Mutational analysis of a minibinder against a bacterial aldolase

The target was 2-dehydro-3-deoxy-phosphogluconate aldolase from Haemophilus influenzae.

Target sequence: MSYTTQQIIEKLRELKIVPVIALDNADDILPLADTLAKNGLSVAEITFRSEAAADAIRLLRANRPDFLIAAGTVLTAEQVVLAKSSGADFVVTPGLNPKIVKLCQDLNFPITPGVNNPMAIEIALEMGISAVKFFPAEASGGVKMIKALLGPYAQLQIMPTGGIGLHNIRDYLAIPNIVACGGSWFVEKKLIQSNNWDEIGRLVREVIDIIK

Starting minibinder sequence: MMTRQEVLDEFFKRAQEVVEAKGGSIALARILAKYVVKYMEAVDAGKTDEEFEEQLEEFDKALEEYRR

Predicted structure:
Amino acid sequence: MSYTTQQIIEKLRELKIVPVIALDNADDILPLADTLAKNGLSVAEITFRSEAAADAIRLLRANRPDFLIAAGTVLTAEQVVLAKSSGADFVVTPGLNPKIVKLCQDLNFPITPGVNNPMAIEIALEMGISAVKFFPAEASGGVKMIKALLGPYAQLQIMPTGGIGLHNIRDYLAIPNIVACGGSWFVEKKLIQSNNWDEIGRLVREVIDIIK
Amino acid sequence: MMTRQEVLDEFFKRAQEVVEAKGGSIALARILAKYVVKYMEAVDAGKTDEEFEEQLEEFDKALEEYRR
């Protein structure tokens, strides 16, 4: 049932793009997931930005047991437990908090912590973690910064998030160490709240067409 | 002596038994989170296995109240 970190990375490499989703209403995850799955993108990073996150994860797991589900913006031990018990496959954190990483490891619950500098990377590597989120990607120097960091840290497997869109996603994905990018422009809250599933579907197809 | 992983597994196992009997909910997940956090804090403070047994007893009581 549970995926290993390596299995998660393999799935993400095939997908190349991860929708980063913020919901006010947990029920919206169901039509959203239907739209994503129809377009070949059965993956969701559901962010802990509202009370809806854990319920959305639970609903998604119950209704689509084959979806790859990440809990995003996880900052506290409570949120780690909520994510795992609700059915997330892994945790994504904006930064590297060793207590959160250790809790996930103790729970055999994969985590991709956020890093953007040598200190955070070396702490991750010391804890046995080489699969990381690069966050916030554009604000931290983007492709140029990633290439510089890969000099001394060539073993990293990287999921950049923050400021990524159609104009730059291919530049990221051209780097072999990039597993997948996180993006939200094709699943923006405004589109979800207006039930604009057709536009979400169009935007998903658009990004898939340029990255394949 | 139980490892951290075995202790955490025990908390999740007992919560799962309630899910099987009554169904899951966010309220149950919050109860589980409360007791996992208490355990992790006790470990950070160097507490003994006796504290773990007390926390399991409190957890079982909270699960029983949830079932009502």

Nothing described here was measured; all structures and effects on binding were predicted by computation.

The first mutant, G46K, was predicted to bind less avidly than the starting design, which remained the incumbent. Position 46 lay in a binder loop, where neither glycine nor lysine made a lasting contact with the target. Elsewhere, binder R4 gained packing against target K102, and binder F12 against target V81, but these gains did not explain the decline.

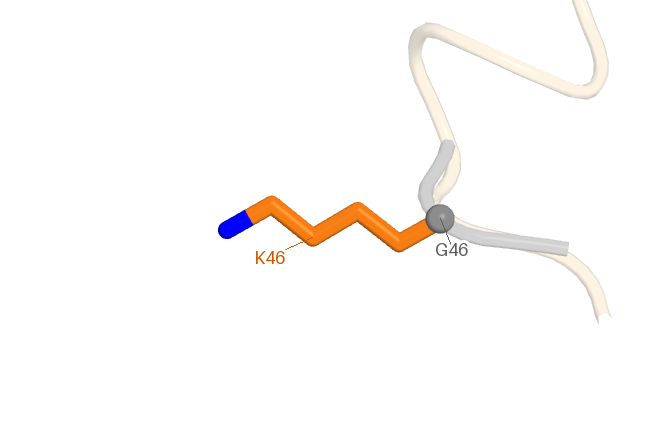
G46K, with the old side chain in gray and the new in orange; target residues, blue in the close-ups, were too distant to be drawn here. The close-ups each come from a single predicted structure, whose polar contacts are dashed; the text follows the consensus of the predictions, so the two can differ.

For Q5S with S25D, the prediction was far weaker binding. Q5, in the binder's first helix, had only grazed target D106 and N108, and loop residue S25 had no regular partner, yet the mutant could not be placed reliably on the target. Such sparse contacts did not account for so large a loss, and both mutations were discarded.

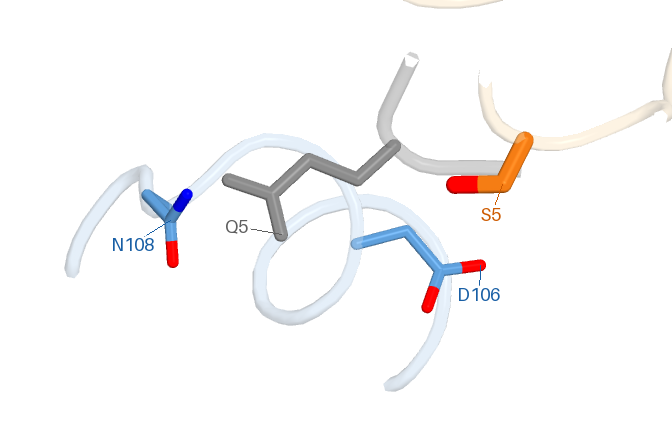
Q5S beside target D106 and N108.

With F11I, modelled binding probably worsened, and the incumbent stood. Neither side chain at this first-helix position engaged the target steadily. Binder Q5 gained packing and a backbone hydrogen bond with target D106, while salt bridges were lost between binder R4 and target D106 and between binder R30 and target E51. Any effect was presumably indirect, perhaps through the way the helix sat within the binder.

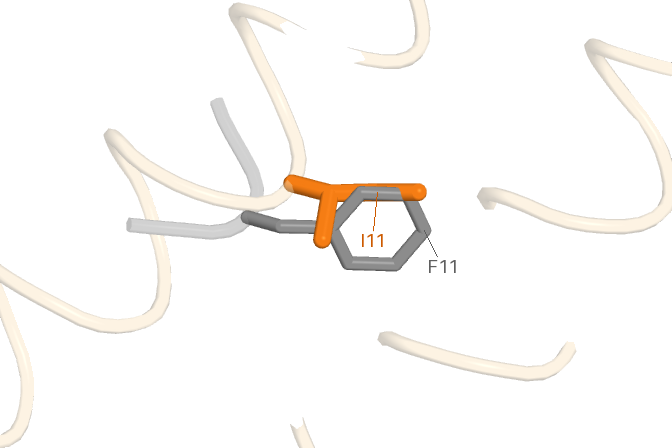
F11I, with no target residue near enough to be drawn.

The computed comparison of F12Y and A42E with the incumbent came out negative for binding. Binder F12 had rested against target K84 and L107, whereas A42, in the second helix, had no consistent contact. The mutant's position on the target was uncertain. A tyrosine hydroxyl might have been poorly accommodated against leucine and the aliphatic part of lysine, but its effect could not be separated from that of the new glutamate.

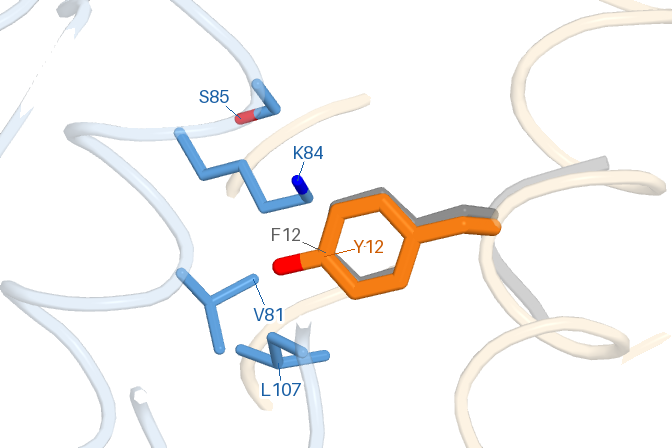
F12Y among target V81, K84, S85 and L107.

Q5K with F12R was expected to leave the binder far less able to bind. No dependable arrangement of the complex emerged, and the pair was dropped. Arginine put a charge where the binder's phenyl ring had met target K84 and L107, plausibly sacrificing hydrophobic packing and repelling the lysine. The change at binder position 5, near target D106 and N108, may also have contributed.

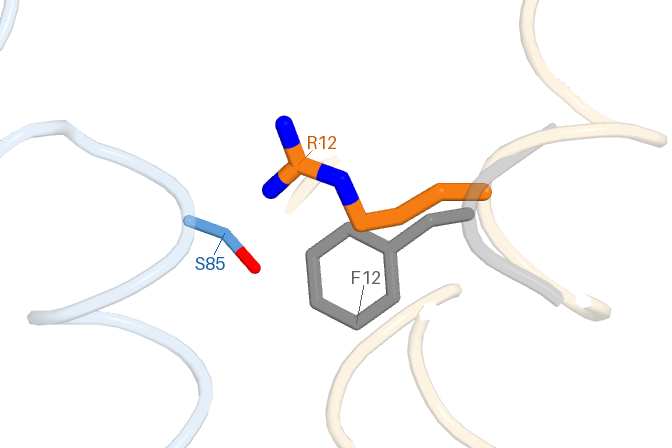
F12R and target S85, with the old binder superimposed on the new pose.

The mutant combining F12S, A33Y and M40L was likely to bind far less avidly than the incumbent. All three binder positions had been in the interface: F12 against target K84 and L107, A33 against target E78 and V81, and M40 against target L103. Serine removed the aromatic ring, tyrosine added bulk where a methyl group had fitted, and leucine replaced a flexible chain with a branched one. Any of these might explain why no clear binding mode remained.

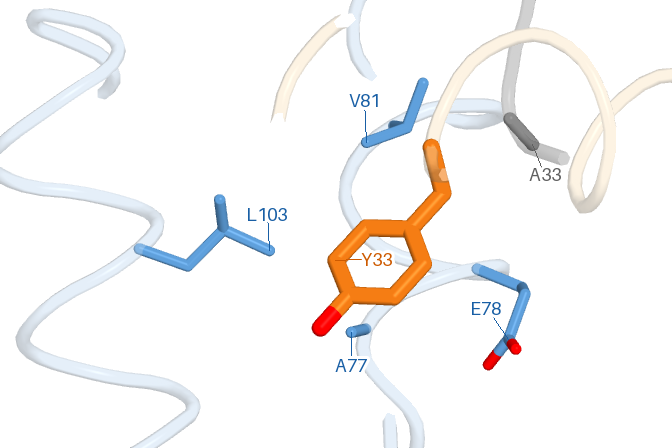
A33Y with target A77, E78, V81 and L103.

For Q5R, V36F and M40W together, the computed verdict was much poorer binding, and the starting design stayed in place. On the binder's second helix, V36 had lain against target V81 and M40 against target L103. Large aromatic rings may have crowded these aliphatic contacts and held the helices apart. However, the mutant's docking was too uncertain to show this, and Q5R could have shared the responsibility.

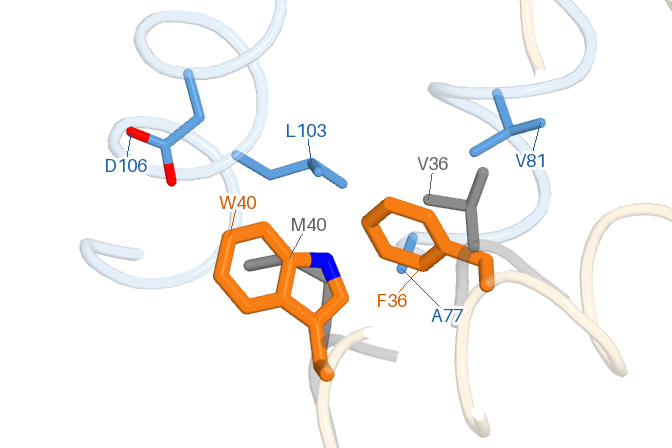
V36F and M40W with target A77, V81, L103 and D106.

When it came to F11L with A27S, predicted binding improved, and this mutant became the incumbent. Neither position held a steady target contact before or after mutation. Elsewhere, binder F12 gained packing on target V81, binder V36 reached target L103, and binder Q5 formed a hydrogen bond to the backbone of target D106, although binder R4 lost its salt bridge to that aspartate. The pair may have seated the hydrophobic face more closely, but neither mutation could be credited alone.

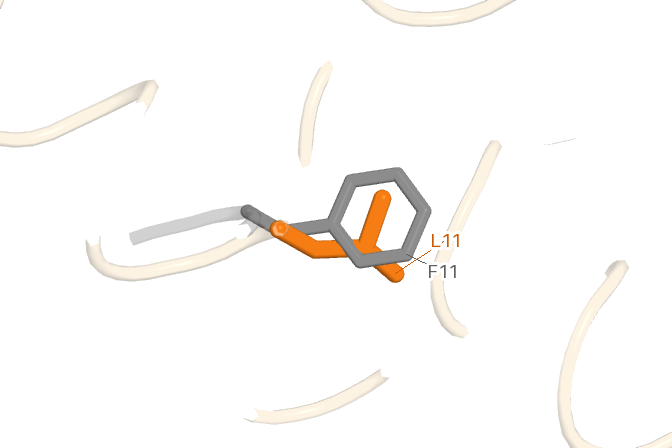
F11L, with no target residue within drawing distance.

Computed against the new incumbent, the combination of S25D, A45E and K47E was essentially flat for binding and was not retained. Binder positions 25 and 47 lay in loops and position 45 in the second helix, and none engaged the target persistently in either form. The binder thus appeared to tolerate a considerable shift toward negative charge outside the contact surface.

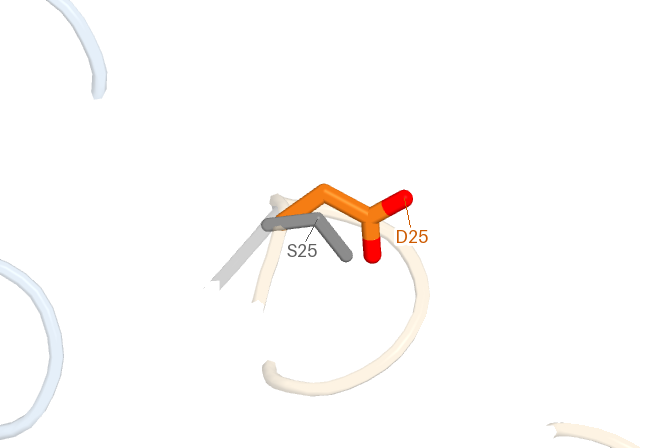
S25D, with no target residue close enough to appear.

S25D paired with G46K was predicted to leave the binder better able to bind, and both mutations were carried forward. Neither loop position had a stable target contact before or afterward, so the contacts offered no explanation. G46K alone had been unfavorable in the starting design, which suggested that its effect depended on the surrounding sequence or was outweighed here by that of the aspartate.

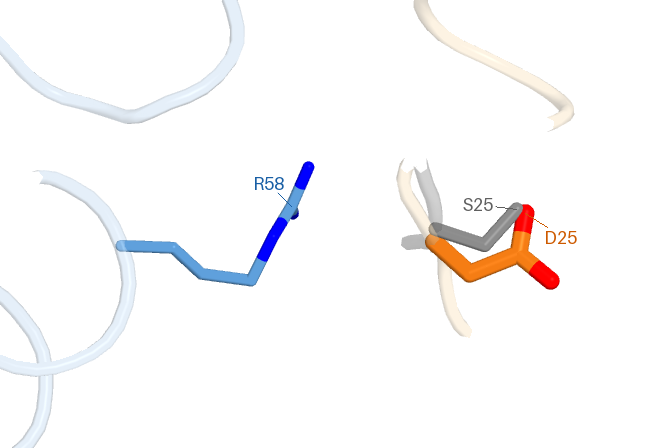
S25D and target R58.

The M40D mutant was expected to bind far less avidly than the incumbent and was rejected. Binder M40 had nestled against target A77, K99 and L103, and with aspartate in its place the complex had no well-defined geometry. A short, charged side chain probably could neither fill this largely nonpolar site nor shed its water cheaply. As a lone mutation, M40D tied the loss directly to position 40.

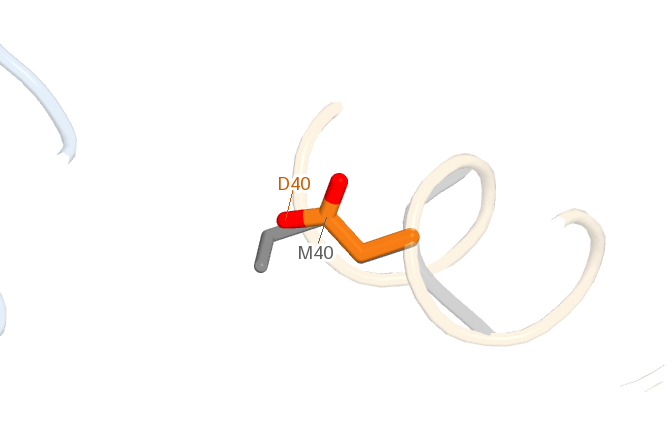
M40D, with the old binder overlaid on the new pose and no target residue near enough to be drawn.

For A45E, K47E and A62V, the prediction was stronger binding, and all three entered the incumbent. None of these positions, including 62 in the third helix, contacted the target steadily before or after, but the interface shifted. Binder R4 recovered its salt bridge with target D106 while approaching the like-charged target K102, and binder F12 gained packing on target S85. Meanwhile, binder L8, L32 and V36 lost contact with target L107, V81 and L103, respectively. The two glutamates had appeared in an earlier neutral mutant, but the different background prevented assigning the gain to A62V.

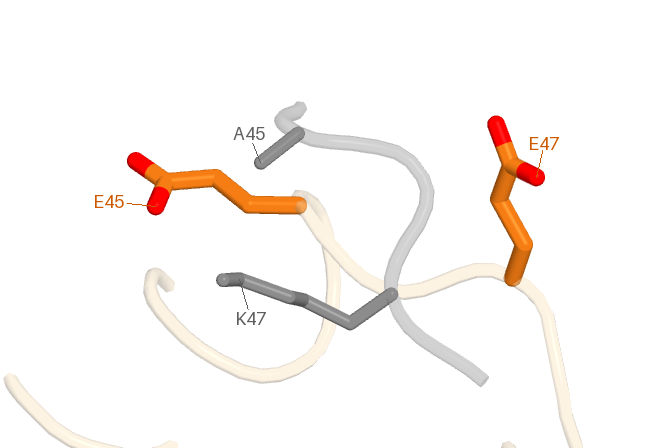
A45E and K47E, with the old binder laid over the new pose and no target residue close enough to be shown.

With D9K and I26R, modelled binding became much worse, and neither was kept. Binder I26, in the second helix, had packed against target A54 and D55; arginine formed a salt bridge with D55 but lost A54. Binder K9, like the aspartate before it, only brushed the target around D106 and N108. Binder E20 gained a salt bridge to target R58, while at target D106, binder R4 lost its salt bridge and binder Q5 exchanged its backbone hydrogen bond for other contacts. The new ion pairs apparently failed to compensate for what was disturbed.

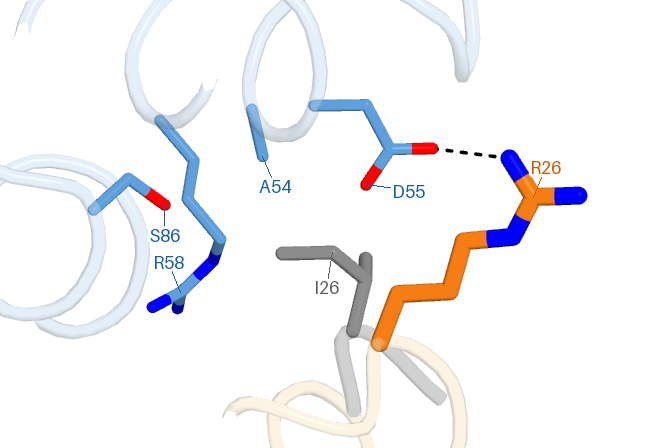
I26R among target A54, D55, R58 and S86.

The computed outcome for R30K against the incumbent was strongly negative, and arginine was retained. R30, in the binder's second helix, had hydrogen-bonded to the backbone of target E51 and leaned on target L82, whereas the lysine mutant could not be positioned with confidence. Lysine preserved the charge but lacked the guanidinium group, which may have mattered in this particular background, where that hydrogen bond was present.

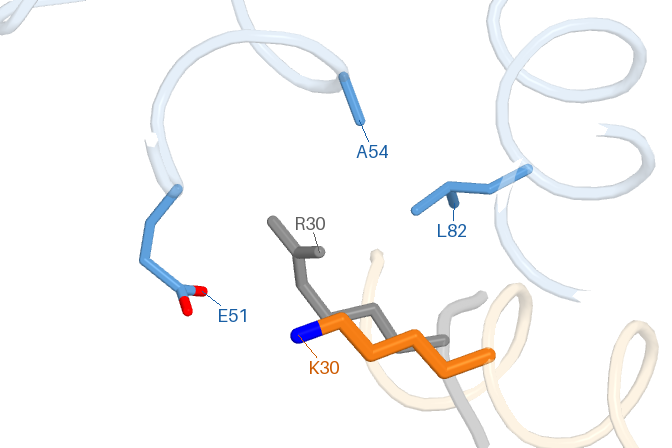
R30K with target E51, A54 and L82.

F52Y was predicted to leave the binder slightly better able to bind, and the mutant became the incumbent. The mutation added a hydroxyl to an aromatic ring in the third helix. Neither residue made sustained contact with the target, so the contacts did not explain the small gain.

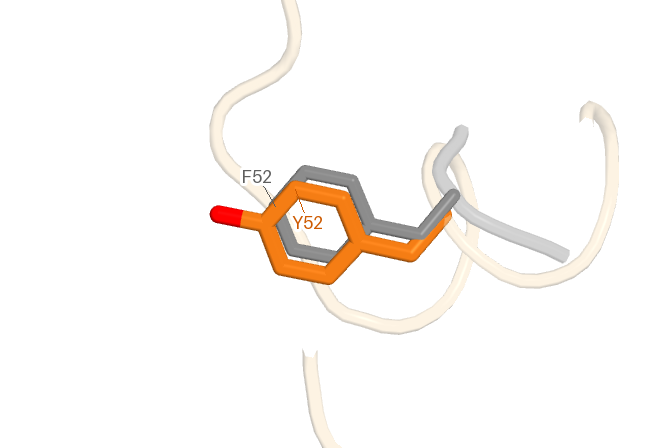
F52Y, with no target residue in drawing range.

Introduced into the incumbent that now carried Y52, R30K was likely to leave binding about as it was, and it was not adopted. Here binder R30 had packed against target L82 without the backbone hydrogen bond to target E51. Lysine kept that packing and added a salt bridge to E51; binder D9 also gained a hydrogen bond to target N108, while binder I26 lost contact with target R58. The mutation may have cost less because arginine no longer had a hydrogen bond to lose, although the contrast could also have reflected variability in the predictions.

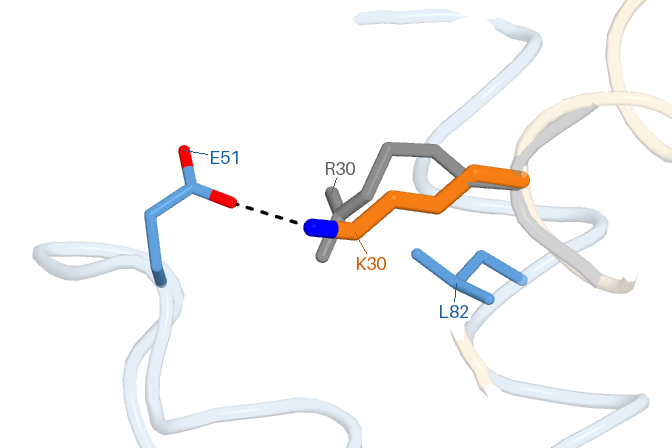
R30K with target E51 and L82.

The best design overall was the F52Y mutant, which also carried F11L, S25D, A27S, A45E, G46K, K47E and A62V. It was predicted to bind far better than the starting design, and its interface was modelled with confidence.

Final sequence: MMTRQEVLDELFKRAQEVVEAKGGDISLARILAKYVVKYMEAVDEKETDEEYEEQLEEFDKVLEEYRR

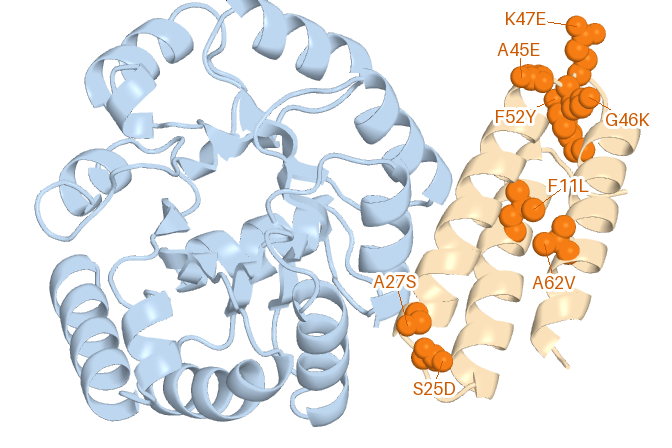
The final complex, with the target in pale blue, the binder in pale orange and the side chains that differed from the start as orange spheres.

Taken together, the predictions favored a hydrophobic face formed by the binder's first two helices. Phenylalanine at binder position 12 covered target V81, K84, S85 and L107, and flexible methionine at 40 lay against target L103, D106 and L107. The compact binder residues A33, V36 and V37 fitted the patch formed by target A77, E78 and V81, while aliphatic I26 met target A54, D55 and R58. Long basic side chains at binder positions 30 and 34 rested on target L82 and E78, respectively, with arginine the safer choice at 30.

Polar contacts bordered this face: binder R4 and Q5 with target D106, binder Q16 with target S85, the backbone of binder G24 with target R58, and binder D44 with target K102. Their individual contributions were not isolated. Every retained mutation lay at a position without steady target contact, so the predictions favored preserving the contact residues while varying the scaffold around them. They disfavored aspartate at binder position 40 most clearly and, on the evidence of combined mutations only, more polar or charged replacements for F12, arginine at 26, and bulky aromatic side chains at 33, 36 and 40.